Designing an antibody Fv against a structural protein of Alphalipothrixvirus SFV1

The target is a viral structural protein from Alphalipothrixvirus SFV1, possibly a single domain of it: MSLSNYTIYLLKKYLDVEVKGNAINIYNFKRLSVEDLNGYVVITAFFEWGLIRKHYEKLIFIISNQNVTLDIHGMTLRFKGSVNIYSYGDYVTFVIYVYE

The starting Fv, numbered sequentially along each chain, is: VH: EVQLQQSGPELVQPGASVKISCKTSGYSLTLPYIHWVKQSHGKSLEWIGGINLFRGKTSYKQSFKDKATLTVDKSSSTAYMELNSLTSEDSAVYYCATEAFDYWGQGTLVTVSA VL: DILLTQSPAILSVSPGERVSFSCRASQSIDSALHWFQQRINGSPRLLIEYTSYQASGIPSRFSGSGSGTDFTLTINSVESEDIADYYCQQFYGKSITFGSGTKLEIK

A model of the two together, with the target as the first chain:
Amino acid sequence: MSLSNYTIYLLKKYLDVEVKGNAINIYNFKRLSVEDLNGYVVITAFFEWGLIRKHYEKLIFIISNQNVTLDIHGMTLRFKGSVNIYSYGDYVTFVIYVYE
Amino acid sequence: EVQLQQSGPELVQPGASVKISCKTSGYSLTLPYIHWVKQSHGKSLEWIGGINLFRGKTSYKQSFKDKATLTVDKSSSTAYMELNSLTSEDSAVYYCATEAFDYWGQGTLVTVSA
Amino acid sequence: DILLTQSPAILSVSPGERVSFSCRASQSIDSALHWFQQRINGSPRLLIEYTSYQASGIPSRFSGSGSGTDFTLTINSVESEDIADYYCQQFYGKSITFGSGTKLEIK
């Protein structure tokens, strides 16, 4: 299964998002930060855009086993699933499967 | 604060074209996507389409595909809508709005005179 | 296109009363529905996003509920500044559509 429609709505509200099935392309990507914290993997994706005034946004994944916590602009969503991340120049692809 | 500033009112002849601008500014968490909406007679709201300001990708309601052309000037963060072959049915207020519709321009009145 | 039917066309209530606006979709739209307020000579103003979430700066007296095909906007204690037209909007389909609106009058 893929992310809920509400989660996709939130992603599109704050980021430049293109959804293709279970793959989510997000543009204006700058970098990833990955931290392994006491049995949790914390992945932060950073985004920046704008020509005259810079805008910043980030996504935070907190992963333990199959439990994923996703923070979008301070709003927290939780699901059981998998997240695979591919960075490619100025965009990042998240391939996300939701198990329940 | 996000602000969408639209160009002023237009009085045009049937058969002419008009180009409306929507300049985005302010402290913005707003995505670089602009929707365009038509409102006839202060009642019906119709989505026309939208455009990504940075990538230029457009989406149109099918009924407006041959009527409206959406473009962008990336350097000024300005979206444009051109309406062609104007008729009295095109007389309306036209709005631009952000991706989530949480910010709207002030509207541009287009009047097509007979 | 997904048709949104708003009823009634006009609501007339006294200050302090509870009022509810109805919006019905011609097919299921999950919860992909917004509510807007438009005062005379004003632009539409987002009140409720995604069925039930208050937009920024919106008074707590405004709330939304529903799912699927039936949606409700509620003002739990109407104030005179609430005189306006109210529209629902769906964004589930490829094309975005709006309801025809409900006018709120204050007696």
């Amino acid at each position: 299964m893929s992310l809920s429609n509400y989660t996709i709505y939130l992603l599109k509200k704050y980021l430049d998002v293109e959804v293709k099935g279970n793959a989510i392309n997000i543009y204006n990507f700058k970098r990833l930060s990955v931290e392994d914290l006491n049995g949790y993997v914390v992945i932060t994706a950073f985004f920046e855009w704008g020509l005259i005034r810079k805008h910043y946004e980030k996504l935070i994944f907190i992963i333990s086993n199959q439990n994923v916590t996703l923070d979008i602009h301070g709003m927290t969503l939780r699901f059981k699933g998998s997240v695979n991340i591919y960075s490619y120049g100025d965009y990042v692809t998240f391939v996300i499967y939701v198990y329940e | 604060e996000v602000q969408l500033q639209q160009s002023g009112p237009e009085l045009v002849q049937p058969g002419a074209s008009v180009k409306i601008s929507c300049k985005t500014s302010g402290y913005s968490l707003t995505l670089p996507y602009i929707h365009w909406v038509k409102q006839s007679h202060g009642k019906s709201l119709e989505w026309i389409g939208g455009i990504n300001l940075f990538r230029g990708k457009t989406s149109y309601k099918q009924s407006f595909k041959d009527k409206a052309t959406l473009t962008v000037d990336k350097s000024s963060s300005t979206a444009y809508m051109e309406l062609n072959s104007l008729t009295s049915e095109d007389s309306a207020v036209y709005y631009c709005a952000t991706e989530a519709f949480d910010y709207w321009g002030q509207g541009t009145l287009v009047t097509v005179s007979a | 296109d997904i048709l949104l039917t708003q009823s009634p066309a006009i609501l007339s209530v006294s200050p302090g009363e509870r009022v509810s606006f109805s919006c019905r979709a011609s097919q299921s739209i999950d919860s992909a529905l917004h509510w807007f307020q438009q005062r005379i000579n004003g632009s539409p103003r987002l009140l409720i996003e995604y069925t039930s979430y208050q937009a920024s700066g919106i008074p707590s007296r405004f709330s939304g509920s529903g799912s699927g095909t039936d949606f409700t906007l509620t003002i739990n204690s109407v104030e005179s500044e609430d005189i306006a037209d109210y529209y629902c909007q769906q964004f589930y389909g490829k094309s975005i559509t709006f309801g025809s609106g409900t006018k709120l009058e204050i007696k």

Every structure and binding effect described here is a computational prediction, not a measurement.

Binding is first evaluated for heavy-chain T30P and E99Y together, which are predicted to help. In CDR-H3, Glu99 only grazes target Lys12, whereas Tyr99 lies against both Lys12 and Lys13. Lysine has a long hydrocarbon stem beneath its charge, and an aromatic ring can cover it well. In CDR-H1, Pro30 keeps threonine's light touch on target Trp49 and adds another on His55. The tyrosine makes the more visible change, but the two replacements share the credit, and this candidate becomes the current lead.

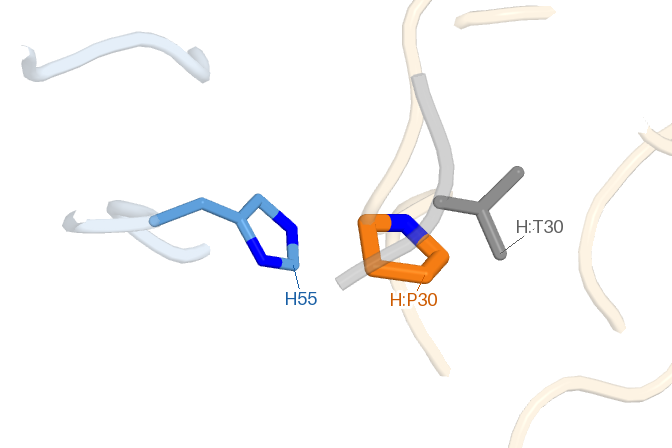
Heavy-chain T30P beside target His55, with the old side chain gray, the new one orange and target residues blue. Throughout, dashed lines are the polar contacts of just the one model drawn; the text goes by what most predictions agree on, which may be fewer bonds.

The predicted interaction between the target and the light-chain Y92F variant is essentially unaffected. Either ring at this CDR-L3 position only brushes target Asn5, so the hydroxyl appears to contribute little. The current lead keeps Tyr92.

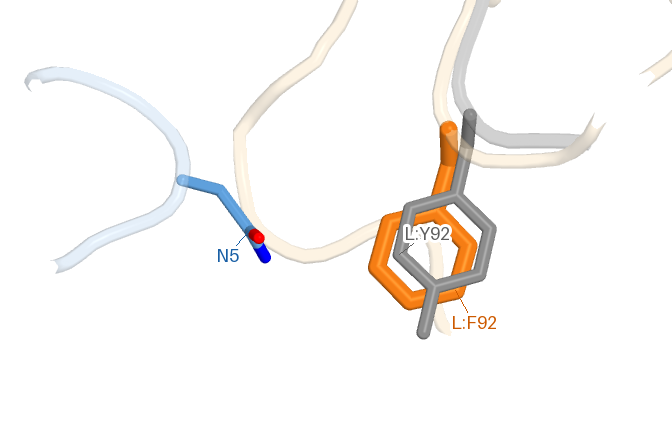
Light-chain Y92F beside target Asn5.

For binding to the target, heavy-chain D102G is predicted to be detrimental. Asp102 in CDR-H3 sits at the edge of target Lys13, and glycine makes no lasting contact. Even a glancing carboxylate may offer useful attraction to a lysine, and glycine may also loosen the loop. Asp102 stays.

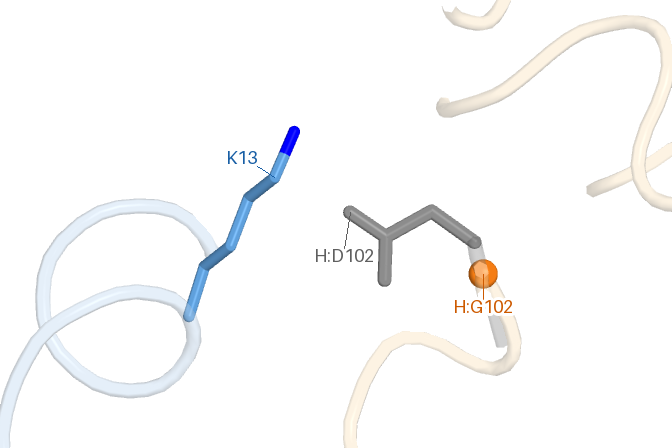
Heavy-chain D102G beside target Lys13.

If the binder is given heavy-chain L29Q and A100L, it will likely bind the target worse. In CDR-H1, Gln29 keeps leucine's faint contact with target Trp49 but loses His55. In CDR-H3, Leu100 rests against target Lys13 just as alanine does. Some contacts form elsewhere, but heavy-chain Asn52 loses its hydrogen bond to target Asp16, and heavy-chain Phe54 leaves Trp49. Either replacement could be shifting the loops, and neither is kept.

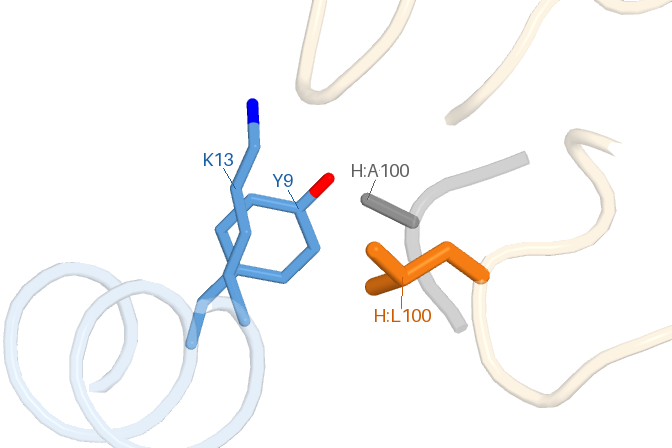
Heavy-chain A100L with target Tyr9 and Lys13.

With heavy-chain N52H applied, binding is presumably maintained. Histidine, like asparagine, can donate a hydrogen bond, and it preserves this CDR-H2 link to target Asp16. CDR-H1 gains contacts, including a backbone hydrogen bond from Pro30 to target Asp16, while heavy-chain Phe54 loses target Trp49. These shifts seem to balance, and the current lead stands.

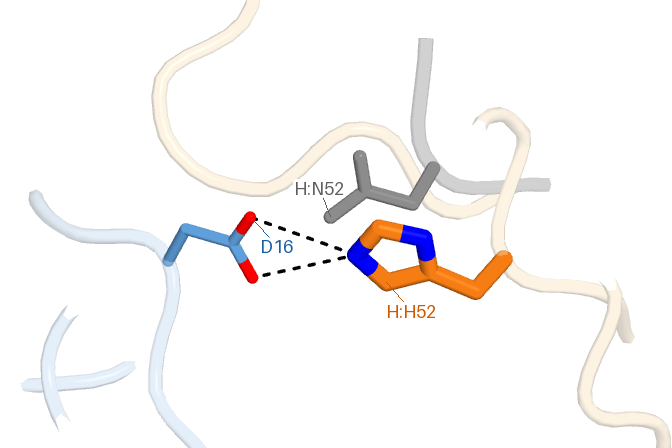
Heavy-chain N52H beside target Asp16.

Binding is next evaluated for heavy-chain F54L and Y99E, which are predicted to hurt it. Phe54 in CDR-H2 lies against target Asn28 and Trp49, while leucine merely skims Asn28. Returning position 99 to glutamate gives up the ring's cover of target Lys12 and Lys13. The result fits a useful role for Tyr99, though it cannot separate the two losses, and both replacements are dropped.

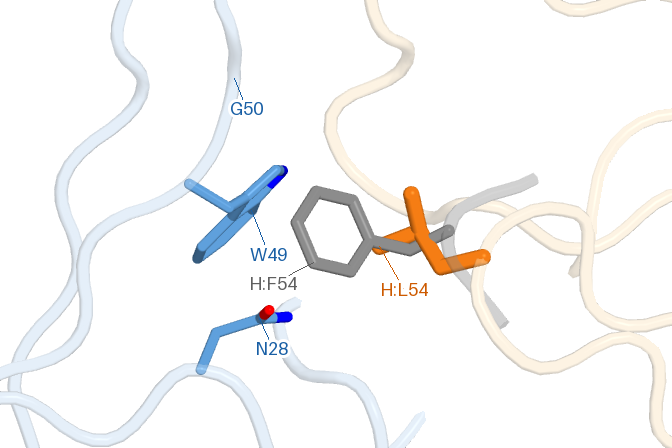
Heavy-chain F54L with target Asn28, Trp49 and Gly50.

The modelled interaction between the target and the light-chain D30E and Y92K variant suffers. Glu30 in CDR-L1 hydrogen-bonds to target Asn5 as aspartate does, and Lys92 grazes Asn5 as tyrosine does, so the contacts do not explain the decline. The current lead is unchanged.

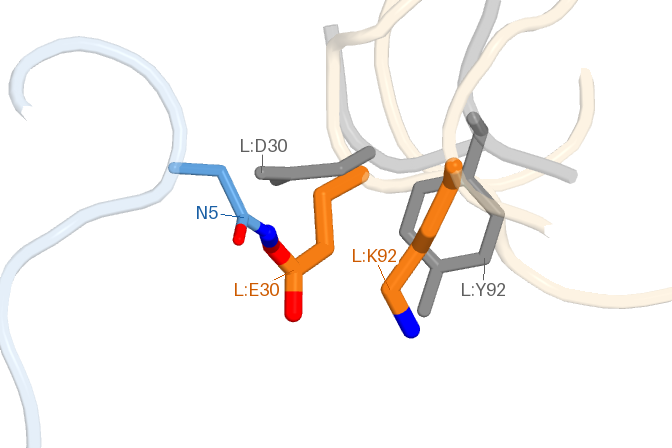
Light-chain D30E and Y92K around target Asn5.

For binding to the target, heavy-chain R55K is expected to be detrimental. Arg55 in CDR-H2 forms salt bridges with target Asp16 and Glu18 and leans on target Tyr27. Lysine keeps only the Asp16 bridge, and heavy-chain Asn52 and Lys57 lose their links to Asp16 and Glu18, respectively. Charge alone seems insufficient: arginine's broad, flat guanidinium group can engage several partners at once. Arg55 stays.

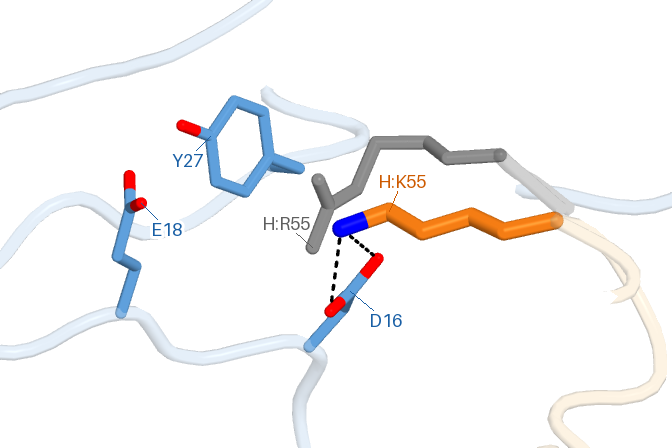
Heavy-chain R55K with target Asp16, Glu18 and Tyr27.

If the binder is given heavy-chain L31A, it will likely bind the target better. Leu31 in CDR-H1 presses against target Lys13, whereas alanine sits lightly along the stretch from Lys12 to Leu15. A plausible reading is that leucine crowds this spot, at the end of a target helix, and a methyl group lets the loop settle. This candidate becomes the current lead.

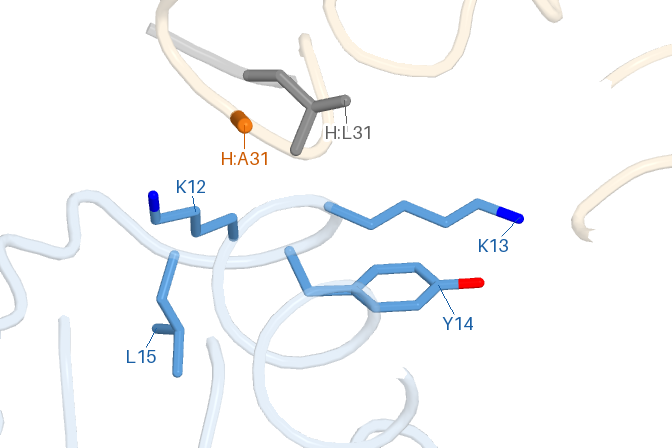
Heavy-chain L31A with target Lys12, Lys13, Tyr14 and Leu15.

With heavy-chain S28G and F54N applied, binding is presumably enhanced. Gly28 in CDR-H1 brushes target His55 much as serine does. Asn54 trades phenylalanine's contact with target Asn28 and Trp49 for a hydrogen bond to Asp16, although heavy-chain Arg55 loses its bridge to target Glu18. Another donor for the Asp16 carboxylate is an appealing explanation, but glycine's backbone freedom may also contribute. Both replacements enter the current lead.

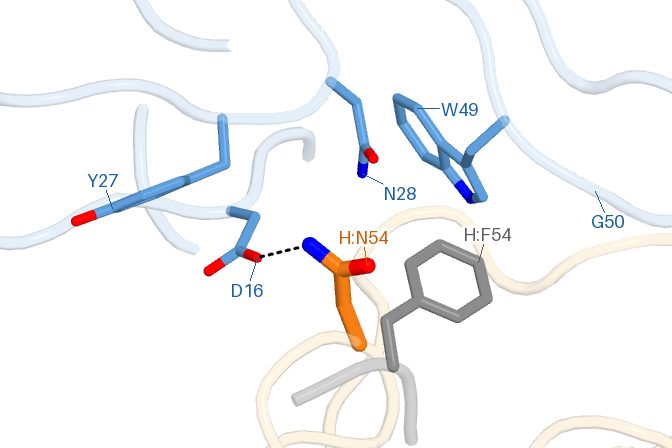
Heavy-chain F54N with target Asp16, Tyr27, Asn28, Trp49 and Gly50.

Binding is evaluated for light-chain Y92L, which is predicted neither to help nor to hurt. Leucine sits more closely against target Asn5 than tyrosine does, but a hydrocarbon probably has little to offer a polar amide. Tyr92 remains.

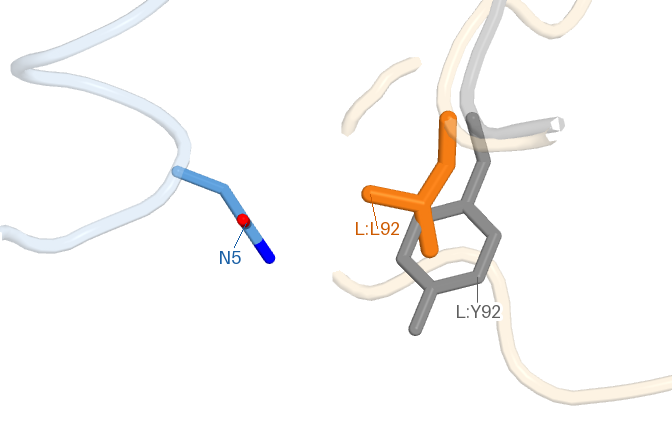
Light-chain Y92L beside target Asn5.

The computed interaction between the target and the heavy-chain N54R variant suffers. Arginine might seem a natural partner for target Asp16, yet it hydrogen-bonds to Asn28 instead, and the Asp16 bond is lost. Heavy-chain Ala31 also shifts from target Tyr14 to Lys13. The short asparagine appears better placed to meet the carboxylate, and it is retained.

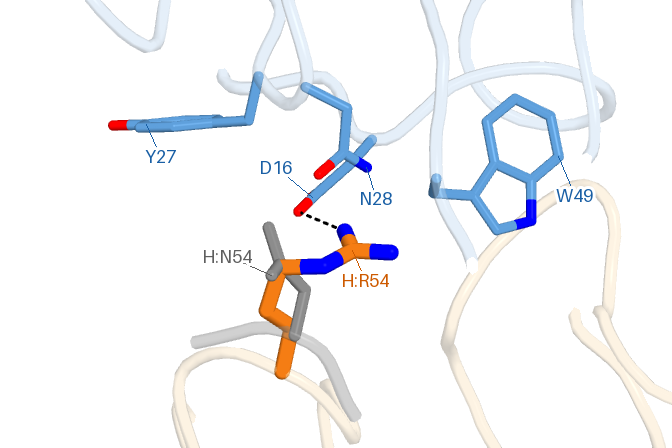
Heavy-chain N54R with target Asp16, Tyr27, Asn28 and Trp49.

For binding to the target, heavy-chain P32N combined with light-chain E49Y is predicted to be strongly detrimental. Pro32 in CDR-H1 rests against target Asp16, while asparagine makes only faint contacts there and nearby. In the light-chain framework, Tyr49 lies against target Tyr9 but gives up glutamate's salt bridge with Lys13. CDR-H1 contacts rearrange, and heavy-chain Tyr99 also loses Lys13. Stripping partners from that lysine is a plausible cause, though losing proline's rigidity may matter too. Neither replacement is kept.

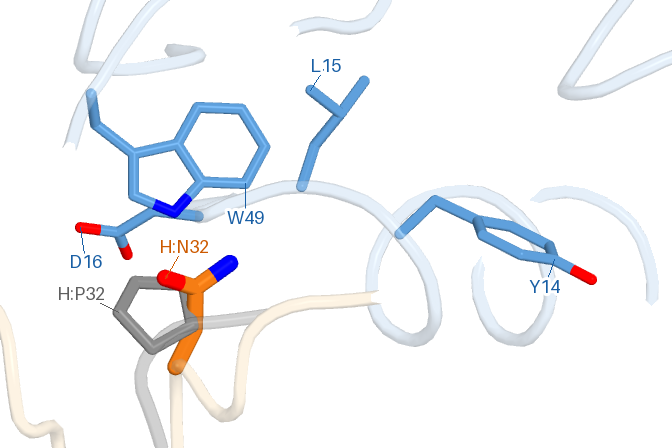
Heavy-chain P32N with target Tyr14, Leu15, Asp16 and Trp49.

If the binder is given heavy-chain P32V and light-chain Y92F, it will likely bind the target no differently. Val32 settles against target Trp49 instead of Asp16, heavy-chain Ala31 loses target Tyr14, and Phe92 again just brushes target Asn5. Proline thus seems dispensable, at least when another small nonpolar residue takes its place. This casts some suspicion on E49Y in the previous candidate, without clearing Asn32. The current lead stands.

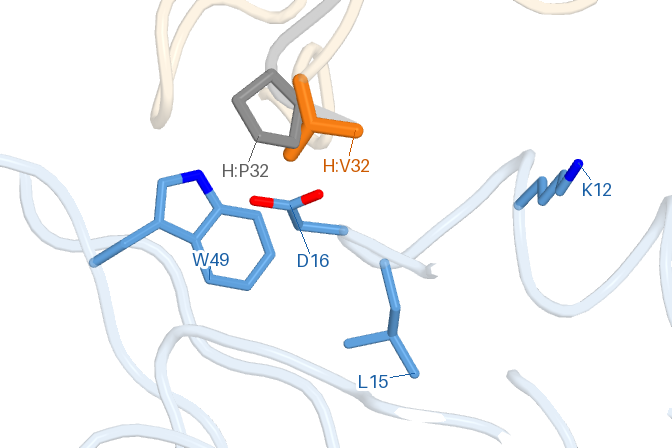
Heavy-chain P32V with target Lys12, Leu15, Asp16 and Trp49.

With heavy-chain A31R applied, binding is presumably reduced. In place of alanine's contact with target Tyr14, arginine hydrogen-bonds to the Lys12 backbone, lies along Lys12, Leu15 and Asp16, and forms a salt bridge with Asp16. Its neighbors pay for this: heavy-chain Pro32 and Asn54 lose target Asp16, and heavy-chain Tyr99 loses target Tyr9. As with leucine, a large side chain here seems to disturb more than it adds. Ala31 stays.

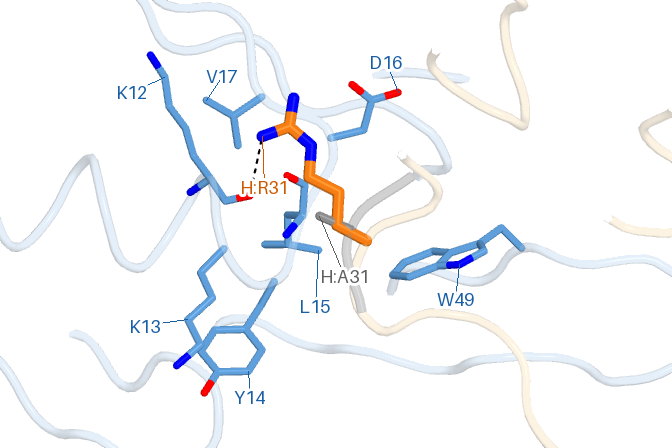
Heavy-chain A31R with target Lys12 through Val17 and Trp49.

Binding is evaluated for light-chain Y92S, which is predicted to make no real difference. Serine gives up tyrosine's faint touch on target Asn5 and finds no stable partner, which suggests that this position carries little of the interface. The current lead keeps Tyr92.

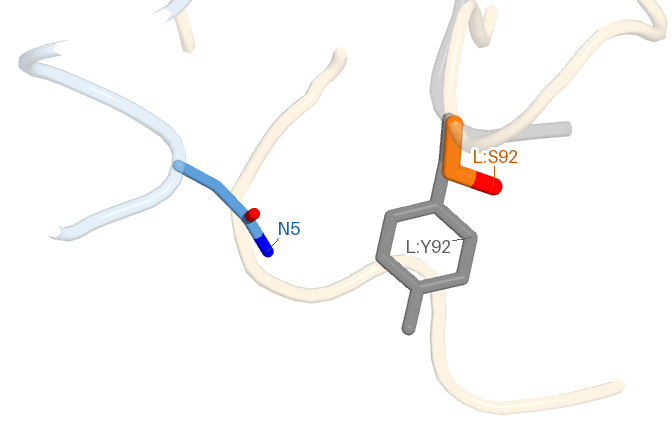
Light-chain Y92S beside target Asn5.

The predicted interaction between the target and the light-chain Y53I variant is essentially unaffected. Isoleucine at this CDR-L2 position lies against target Tyr6, as tyrosine does, so nonpolar cover appears sufficient without an aromatic ring. The replacement is not adopted.

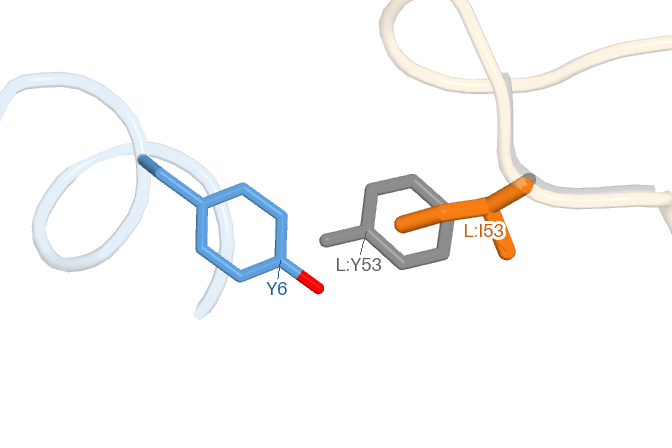
Light-chain Y53I beside target Tyr6.

The best design overall carries heavy-chain S28G, T30P, L31A, F54N and E99Y, with the light chain unchanged. It is predicted to bind far better than the start, and its interface is modelled with confidence.

Its sequence is: VH: EVQLQQSGPELVQPGASVKISCKTSGYGLPAPYIHWVKQSHGKSLEWIGGINLNRGKTSYKQSFKDKATLTVDKSSSTAYMELNSLTSEDSAVYYCATYAFDYWGQGTLVTVSA VL: DILLTQSPAILSVSPGERVSFSCRASQSIDSALHWFQQRINGSPRLLIEYTSYQASGIPSRFSGSGSGTDFTLTINSVESEDIADYYCQQFYGKSITFGSGTKLEIK

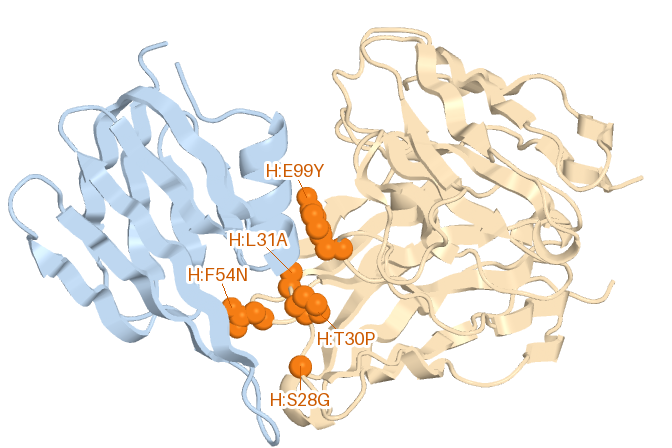
The final complex, with the target pale blue, the binder pale orange and side chains that differ from the start as orange spheres.

The predictions favor a binder that surrounds target Asp16 with well-placed donors: asparagine or histidine at heavy-chain 52, asparagine at 54, and arginine at 55, which also covers target Tyr27. Around target Lys12 and Lys13, they favor a mix of nonpolar cover and negative charge, from heavy-chain Tyr99, Ala100 and Asp102 and light-chain Glu49, although only Asp102 is tested alone. Heavy-chain 31 does best small, and 32 accepts proline or valine.

On the light chain, His34, Tyr50 and Phe91 cover target Tyr9 and Asp30 hydrogen-bonds to target Asn5, though their individual worth is untested. Target Tyr6 is covered by light-chain Tyr50 and by tyrosine or isoleucine at 53, while light-chain 92 tolerates phenylalanine, leucine or serine. The predictions argue against bulk at heavy-chain 31, arginine at 54, lysine at 55 and glycine at 102, and most strongly against pairing heavy-chain P32N with light-chain E49Y. New contacts are not favored when they displace the existing partners of target Asp16 and Lys13.